# Nanobody mutations against thioredoxin

The target is thioredoxin from a Betaproteobacteria bacterium: MLIRCPHCKIKNRIPEDRLDEALQCGRCHQTIFEGAVVDLSESEWADIANHSNRLMVIDFWAEWCGPCKTMAPQFEIVASQLPAIRFAKINTDLAPNLSSTLAIRSIPTLLLWKNGRELDRRAGAMPASALRAWLERHGSDRS

The starting nanobody, numbered sequentially like the target, is: QVQLQESGGGLVQPGGSLRLSCAASGTAVSIANLGWYRQAPGKERELVASIYVDGGPIYAESVEGRFTISRDNVKNTLYLQMNSLKPEDTAMYYCRDRRSMSWGQGTQVTVSS

Co-folded model of the target and the binder:
């Protein structure tokens, strides 16, 4: 599959069986899924959902959505703080089928995904501290 | 409650033209973020054209220069003018309110000789 580097924007070919590894961009050598927000198309999401077991949080957004744009830098801050969690964003204007399948009824919506299923979701913008606390509750389940 | 109803589809020969209409209620087309999407046989829905409140229209590359999106604020209706139609434009065409994620029922466009 082809995944765009969040740093230099070049597309990287990633075999499905290596998707859960610590992957670096072939051009800029920075990590693709750790510490940054990856912009995914709905087809790229479908590939990840079918082949990845990693914990991922997804920001569903659109260009016309003011609260989405206010939240975007907060989402990036938390991504840099929690590199063990994969952070992605999906533009709902360009992802109509996924938005329908997941019943995304408003934006921004944050969706937490692992092992091929939704774990939780939150509608509405939130500050970095609330986002981090929400994610850490799911990441702290060690029993 | 947003409701959308498309009309204007039909059978047309290659090179022909159609104008699709989307009558809206529960939202005003003057302030809505509406778009046209299509679903070809065996494929998923894709964005064809969108219109923004304070921006110019955006078109899929495959239809740019051939299709024109517009709105009539008095009739509260969104339009898609489709010119130079090709067989690959054959699809069910949907109007979508991108804010509420609401869809119309669709109108079939078939381009065949």
């Amino acid at each position: 599959m082809l995944i765009r580097c969040p740093h230099c924007k070049i597309k990287n070919r990633i075999p499905e069986d290596r998707l859960d590894e610590a992957l670096q961009c072939g051009r800029c050598h920075q990590t693709i899924f750790e510490g940054a927000v990856v912009d995914l198309s709905e087809s790229e999401w479908a590939d990840i959902a079918n082949h990845s077991n990693r914990l991922m949080v997804i920001d569903f957004w659109a260009e016309w959505c003011g609260p989405c744009k206010t939240m975007a830098p907060q989402f990036e801050i938390v991504a840099s703080q929690l590199p063990a969690i994969r952070f992605a964003k999906i533009n709902t204007d360009l992802a109509p089928n996924l938005s329908s399948t997941l019943a995304i009824r408003s934006i921004p919506t944050l969706l937490l995904w692992k092992n091929g299923r939704e774990l939780d979701r939150r509608a509405g913008a939130m500050p970095a501290s609330a986002l981090r606390a929400w994610l850490e509750r799911h990441g702290s389940d060690r029993s | 409650q947003v409701q959308l109803q498309e009309s204007g589809g039909g059978l047309v020969q290659p090179g022909g033209s159609l104008r699709l209409s989307c009558a809206a209620s529960g939202t005003a087309v003057s302030i809505a973020n509406l778009g046209w999407y299509r679903q070809a046989p065996g494929k998923e829905r894709e964005l064809v054209a969108s219109i923004y409140v304070d921006g110019g229209p955006i078109y899929a590359e495959s239809v740019e220069g051939r299709f024109t999106i517009s709105r009539d604020n008095v009739k509260n209706t969104l339009y898609l003018q489709m010119n130079s139609l090709k067989p690959e434009d054959t699809a069910m065409y949907y109007c979508r309110d991108r804010r509420s994620m609401s869809w119309g029922q669709g109108t079939q466009v078939t381009v065949s000789s």

None of these binders has been made or tested, so all structures and effects on binding are predictions.

## Arg96Val

What happens when Arg96, in the binder's CDR3 loop, becomes valine?

The modelled interface deteriorates. Arginine hydrogen-bonds to the backbone of target Thr92 and rests against target Pro96, whereas the mutant cannot be placed reliably on the target. Valine is short and has no side-chain donor for that bond, which may explain the loss. The starting sequence remains the working design.

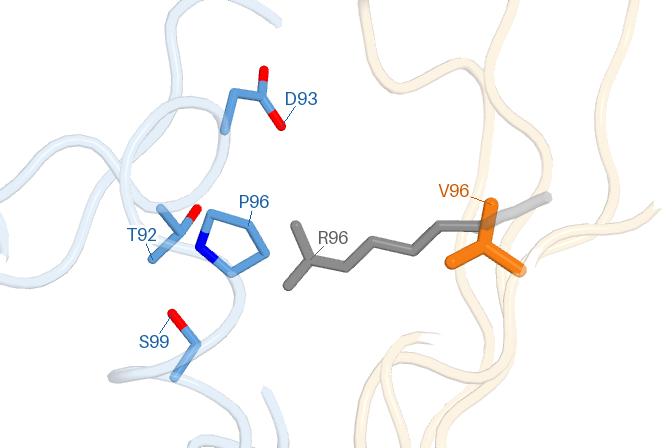
Arg96Val near target Thr92, Asp93, Pro96 and Ser99, with the old side chain gray, the new one orange and target residues blue. These views use one predicted model apiece and draw its polar contacts as dashes; the text counts only contacts that most of the models share.

## Arg96Pro

How does proline fare at the same position?

Here too the modelled interface deteriorates, and Arg96 stays. No dependable binding pose emerges. Proline cannot reproduce arginine's hydrogen bond to target Thr92, and its ring may also constrain the base of CDR3.

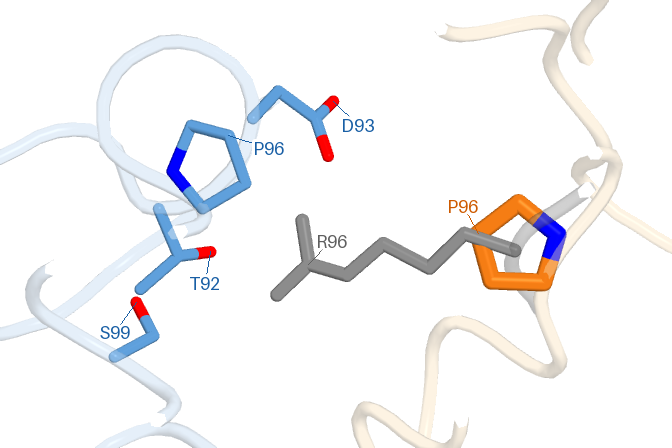
Arg96Pro beside target Thr92, Asp93, Pro96 and Ser99.

## Met101Phe

What if phenylalanine replaces Met101, further along CDR3?

The modelled interface improves, and Met101Phe enters the working design. Methionine lies against target Thr92 and Arg105; phenylalanine keeps those contacts and also reaches target Ser106. Elsewhere, binder Tyr52 comes to rest on target Trp64. A flat, rigid ring probably covers this patch between helix and loop more fully than a slender, flexible chain.

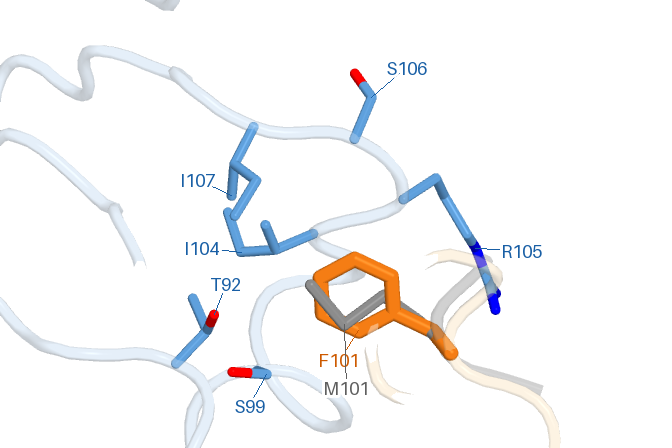
Met101Phe among target Thr92, Ile104, Arg105 and Ser106.

## Arg98Lys

Does it matter whether CDR3 position 98 carries arginine or lysine?

With lysine the modelled interface improves, so Arg98Lys is carried forward. Both residues sit against target Trp64 and form a salt bridge with target Asp93, while binder Arg96 loses its contact with target Pro96 in the mutant. These contacts do not explain the gain, although lysine's smaller charged end may be easier to accommodate.

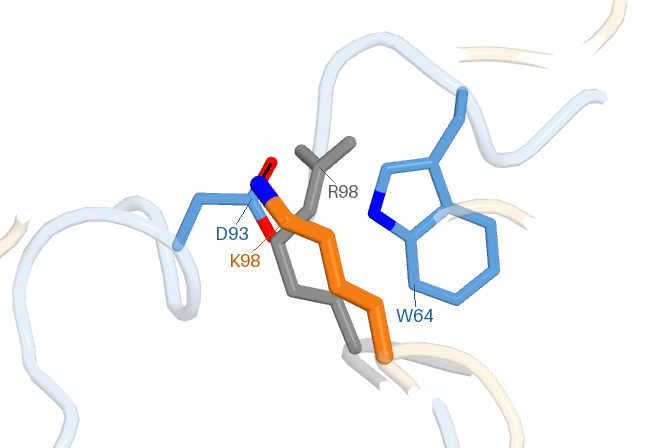
Arg98Lys with target Trp64 and Asp93.

## Gly56Pro

What comes of exchanging Gly56 in the binder's CDR2 for proline?

The modelled interface is essentially unchanged. Neither residue makes lasting contact with the target, which may be why such a difference in backbone flexibility matters so little. The working design keeps glycine.

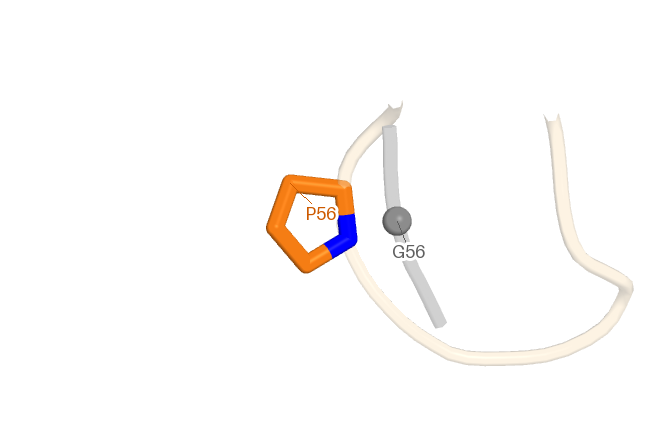
Gly56Pro, with no target residue near enough to be drawn.

## Lys98His

How does the design respond when binder Lys98 becomes histidine?

The modelled interface improves greatly, and His98 joins Phe101 in the working design. Histidine still lies against target Trp64 and Asp93 but lacks lysine's salt bridge. Binder Arg96 now pairs with Asp93 instead, giving up its hydrogen bond to the target's Thr92 backbone, and binder Phe101 loses a contact with target Ile104.

One plausible reading is that a compact, mostly neutral ring suits the space beside Trp64 while leaving Asp93 available to Arg96. A mutation can thus change what its neighbours do.

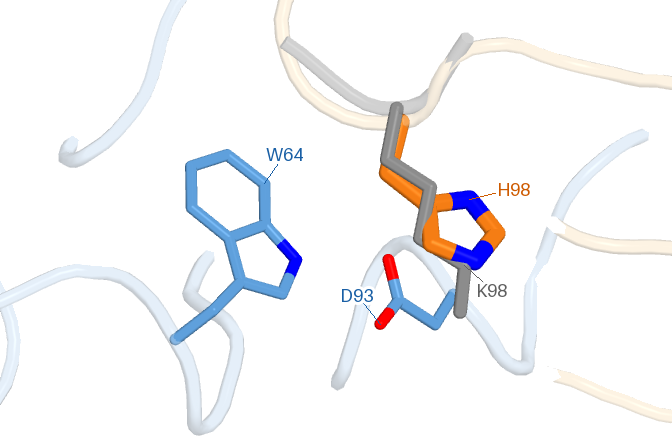
Lys98His next to target Trp64 and Asp93.

## Arg96Val

With His98 and Phe101 in place, what does valine do at binder position 96?

This time the modelled interface deteriorates sharply, and the mutant has no trustworthy pose. Arg96 now supplies the salt bridge to target Asp93, which an uncharged valine cannot form. That new role may be why the same mutation costs more than it does in the starting design. Arginine is retained.

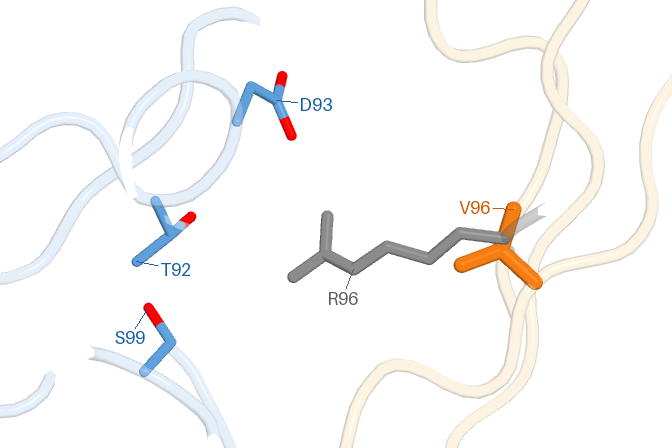
Arg96Val alongside target Thr92, Asp93 and Ser99.

## Phe101Tyr

What is the effect of adding a hydroxyl to binder Phe101, making it tyrosine?

A large deterioration of the modelled interface follows. Tyrosine stays against target Arg105 but loses phenylalanine's contacts with target Thr92 and Ser106. The hydroxyl may lack room or a suitable partner, displacing the ring. The mutation is dropped.

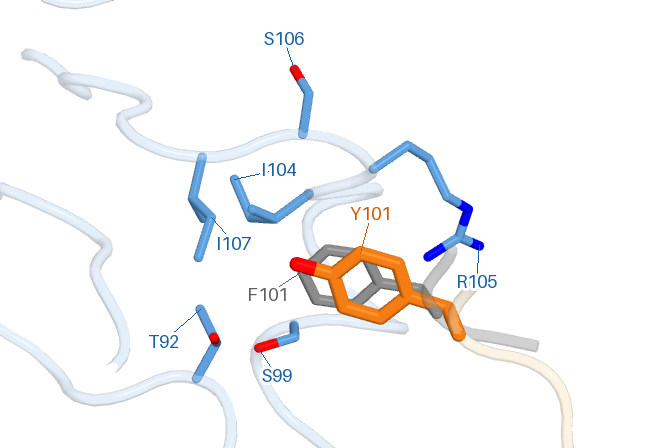
Phe101Tyr near target Thr92, Arg105 and Ser106.

## Phe101Leu

And if leucine takes the place of Phe101?

The modelled interface deteriorates markedly, so phenylalanine stays. Leucine touches target Ile104 and Arg105 but no longer meets Thr92 or Ser106. Hydrophobicity alone appears insufficient: a shorter, branched side chain probably cannot span the surface that the flat ring covers.

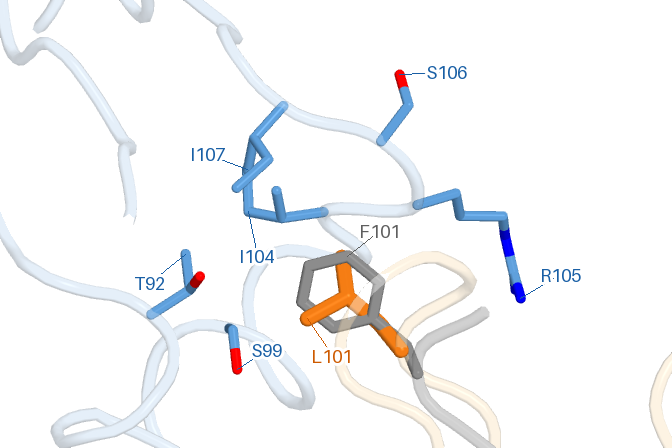
Phe101Leu with target Thr92, Ile104, Arg105 and Ser106.

## Phe101His

What does histidine do in place of binder Phe101?

It makes the modelled interface deteriorate greatly and is not adopted. The mutant's placement is too uncertain for new contacts to be read. Histidine's smaller, more polar ring is probably a poor substitute for a phenyl group lying across target Thr92, Arg105 and Ser106.

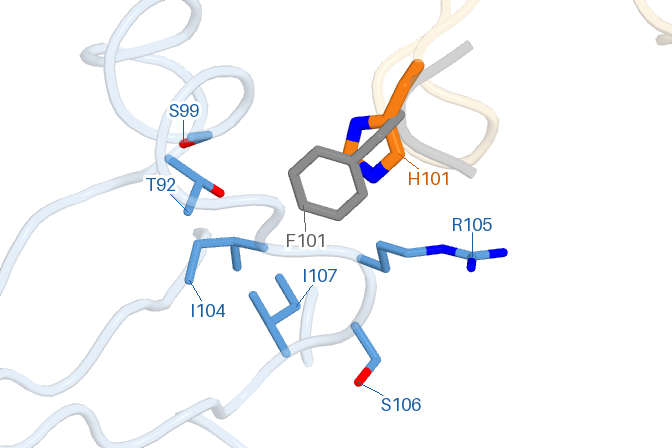
Phe101His beside target Thr92, Arg105 and Ser106.

## Asn33Asp

What follows when Asn33, in the binder's CDR1, turns into aspartate?

The modelled interface deteriorates severely, and Asn33 is kept. Both side chains lean on target Trp64, so the contacts offer no explanation. Since their shapes are nearly alike, charge is a likely cause: a carboxylate is costly to shield from water and could be repelled by target Asp93.

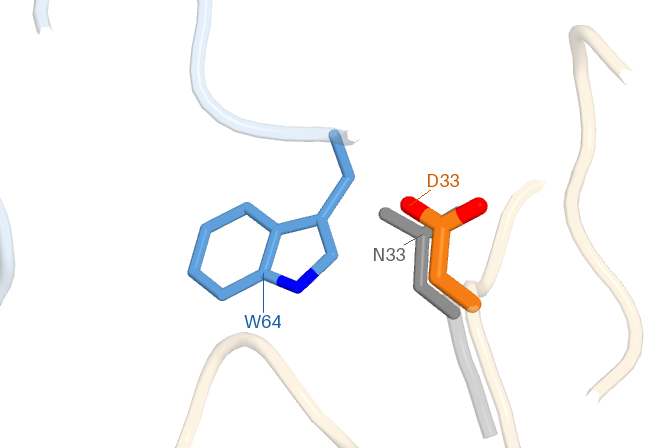
Asn33Asp next to target Trp64.

## Phe101Arg

How does a positively charged arginine fare at binder position 101?

The result is a steep deterioration of the modelled interface, with no reliable pose. Arginine would bring its charge to where phenylalanine lies against target Arg105, so repulsion may add to the loss of nonpolar packing. The working design is left as it is.

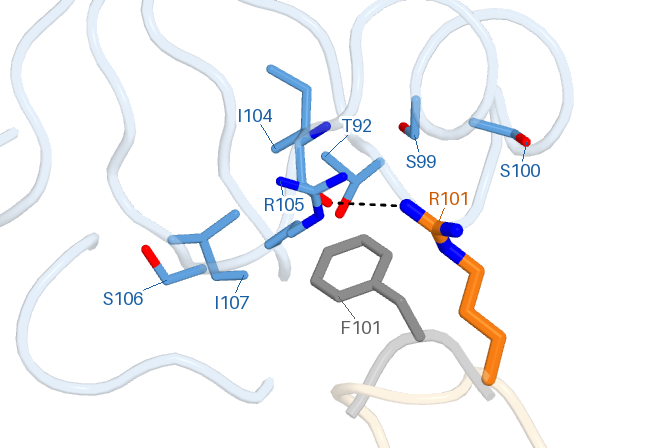
Phe101Arg among target Thr92, Ser100, Arg105 and Ser106.

## Tyr52Leu

What if leucine is substituted for Tyr52 in the binder's CDR2?

The modelled interface deteriorates. In the working design, tyrosine both rests on target Trp64 and hydrogen-bonds to target Asp93. Leucine preserves the Trp64 contact but has no hydroxyl to offer Asp93, suggesting that the hydrogen bond, perhaps along with the aromatic ring, is useful. Tyr52 remains.

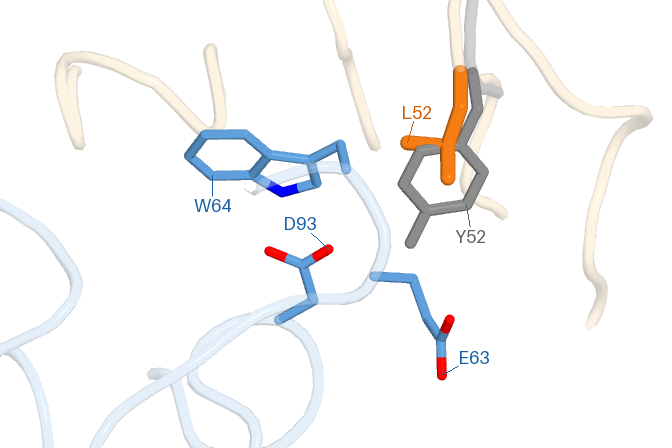
Tyr52Leu near target Glu63, Trp64 and Asp93.

## Phe101Ser

What happens with serine in place of binder Phe101?

The modelled interface deteriorates heavily, and the mutant is set aside. It settles into no convincing position on the target. Small, polar serine presumably leaves bare most of the surface that phenylalanine covers on target Thr92, Arg105 and Ser106.

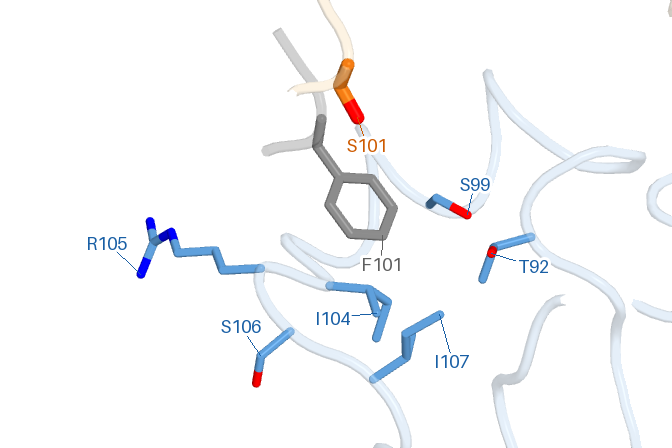
Phe101Ser alongside target Thr92, Arg105 and Ser106.

## Arg96Lys

How does lysine compare with arginine at binder position 96?

The modelled interface holds about level, and the working design keeps Arg96. Lysine only grazes target Thr92 and Asp93, without arginine's salt bridge, but binder His98 gains a hydrogen bond to Asp93. That bond may compensate, and a long, positive side chain near Asp93 may matter more than the exact pairing.

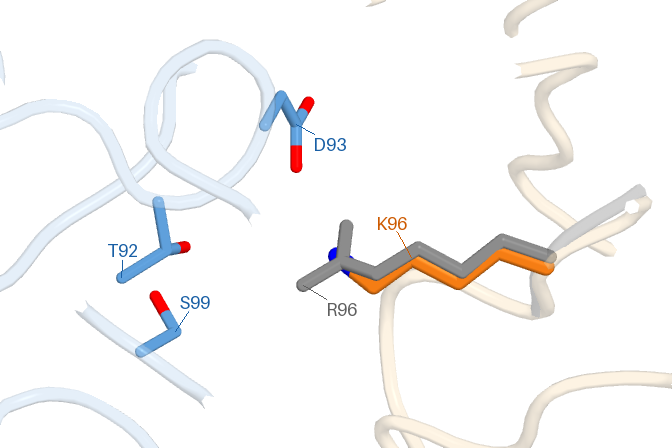
Arg96Lys with target Thr92, Asp93 and Ser99.

## Phe101Trp

What does the larger ring system of tryptophan do at binder position 101?

With it, the modelled interface deteriorates sharply, so Phe101 stays. No credible pose is available to show the cause. Tryptophan may simply be too bulky for the place that phenylalanine occupies against target Thr92, Arg105 and Ser106.

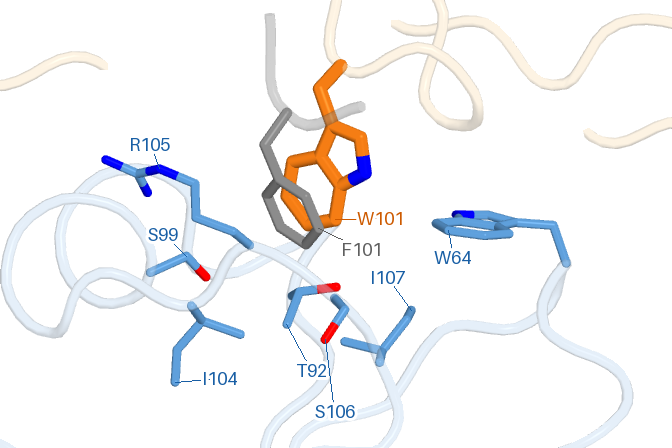
Phe101Trp among target Trp64, Thr92, Arg105 and Ser106.

## Asn33Gly

What is the outcome of changing binder Asn33 to glycine?

The modelled interface deteriorates greatly, and asparagine is retained. Without a side chain, position 33 loses its contact with target Trp64 and finds no stable replacement. Binder His98 gains a hydrogen bond to target Asp93, but this is evidently not enough. Lost packing and a looser CDR1 could both contribute.

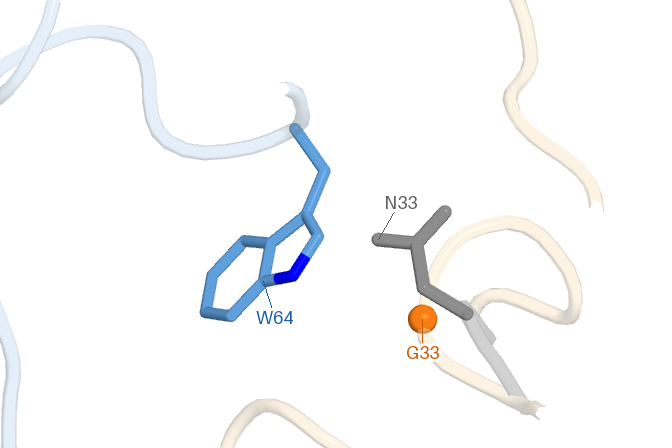
Asn33Gly beside target Trp64.

## Arg96Gly

How does glycine fare in place of binder Arg96?

Again the modelled interface deteriorates by a wide margin, and the mutation is not kept. The binding pose is uncertain, but glycine has no side chain to pair with target Asp93. Together with the valine, proline and lysine mutants, this suggests that the position needs length, positive charge or both.

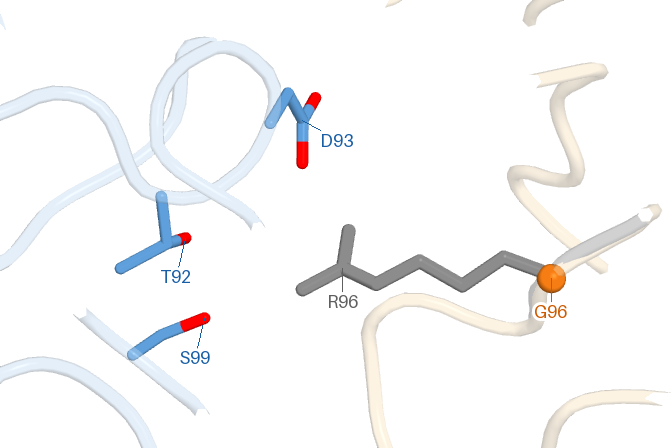
Arg96Gly laid onto the working design's pose, with target Thr92, Asp93 and Ser99.

## Arg98His/Met101Phe

Which design comes out best overall?

It is Arg98His/Met101Phe, with histidine reached by way of lysine. Its modelled interface improves greatly over the starting one, and its pose is predicted with confidence.

Its sequence is: QVQLQESGGGLVQPGGSLRLSCAASGTAVSIANLGWYRQAPGKERELVASIYVDGGPIYAESVEGRFTISRDNVKNTLYLQMNSLKPEDTAMYYCRDHRSFSWGQGTQVTVSS

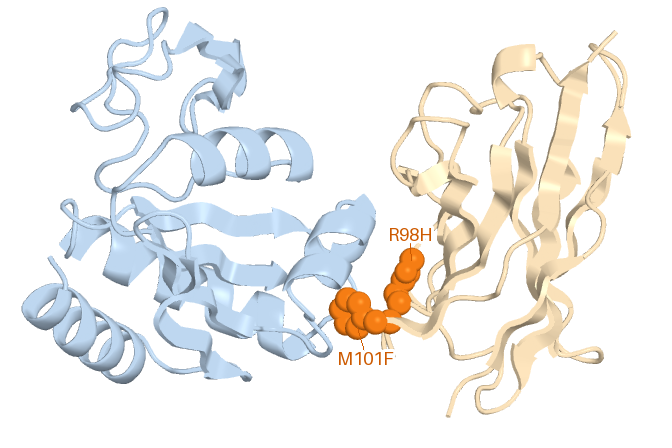
The whole final complex, with the target pale blue, the binder pale orange and the Arg98His/Met101Phe side chains as orange spheres.

What does this target want from a binder?

The predictions favor a binder that surrounds target Trp64 and Asp93. Binder Asn33, Tyr52, His98 and Arg99 gather against the tryptophan, while Tyr52 offers the aspartate a hydrogen bond and Arg96 offers it a salt bridge. Histidine is preferred to lysine or arginine at binder position 98, tyrosine to leucine at 52, and neutral asparagine to aspartate or glycine at 33. Position 96 does best with a long, positive side chain, either arginine or lysine.

At target Thr92, Arg105 and Ser106, the predictions favor phenylalanine at binder position 101, apparently for its particular size and flat, nonpolar shape. The binder's framework also takes part, with Tyr37, Glu44, Arg45, Leu47 and Trp103 meeting the target between Asp93 and Asn97, though no mutant probes their importance.

The predictions argue against valine, proline or glycine at binder position 96, against adding a negative charge or removing the side chain at 33, and against giving up the tyrosine at 52. They also disfavor smaller, bulkier, more polar or charged replacements for Phe101, even one as similar as tyrosine.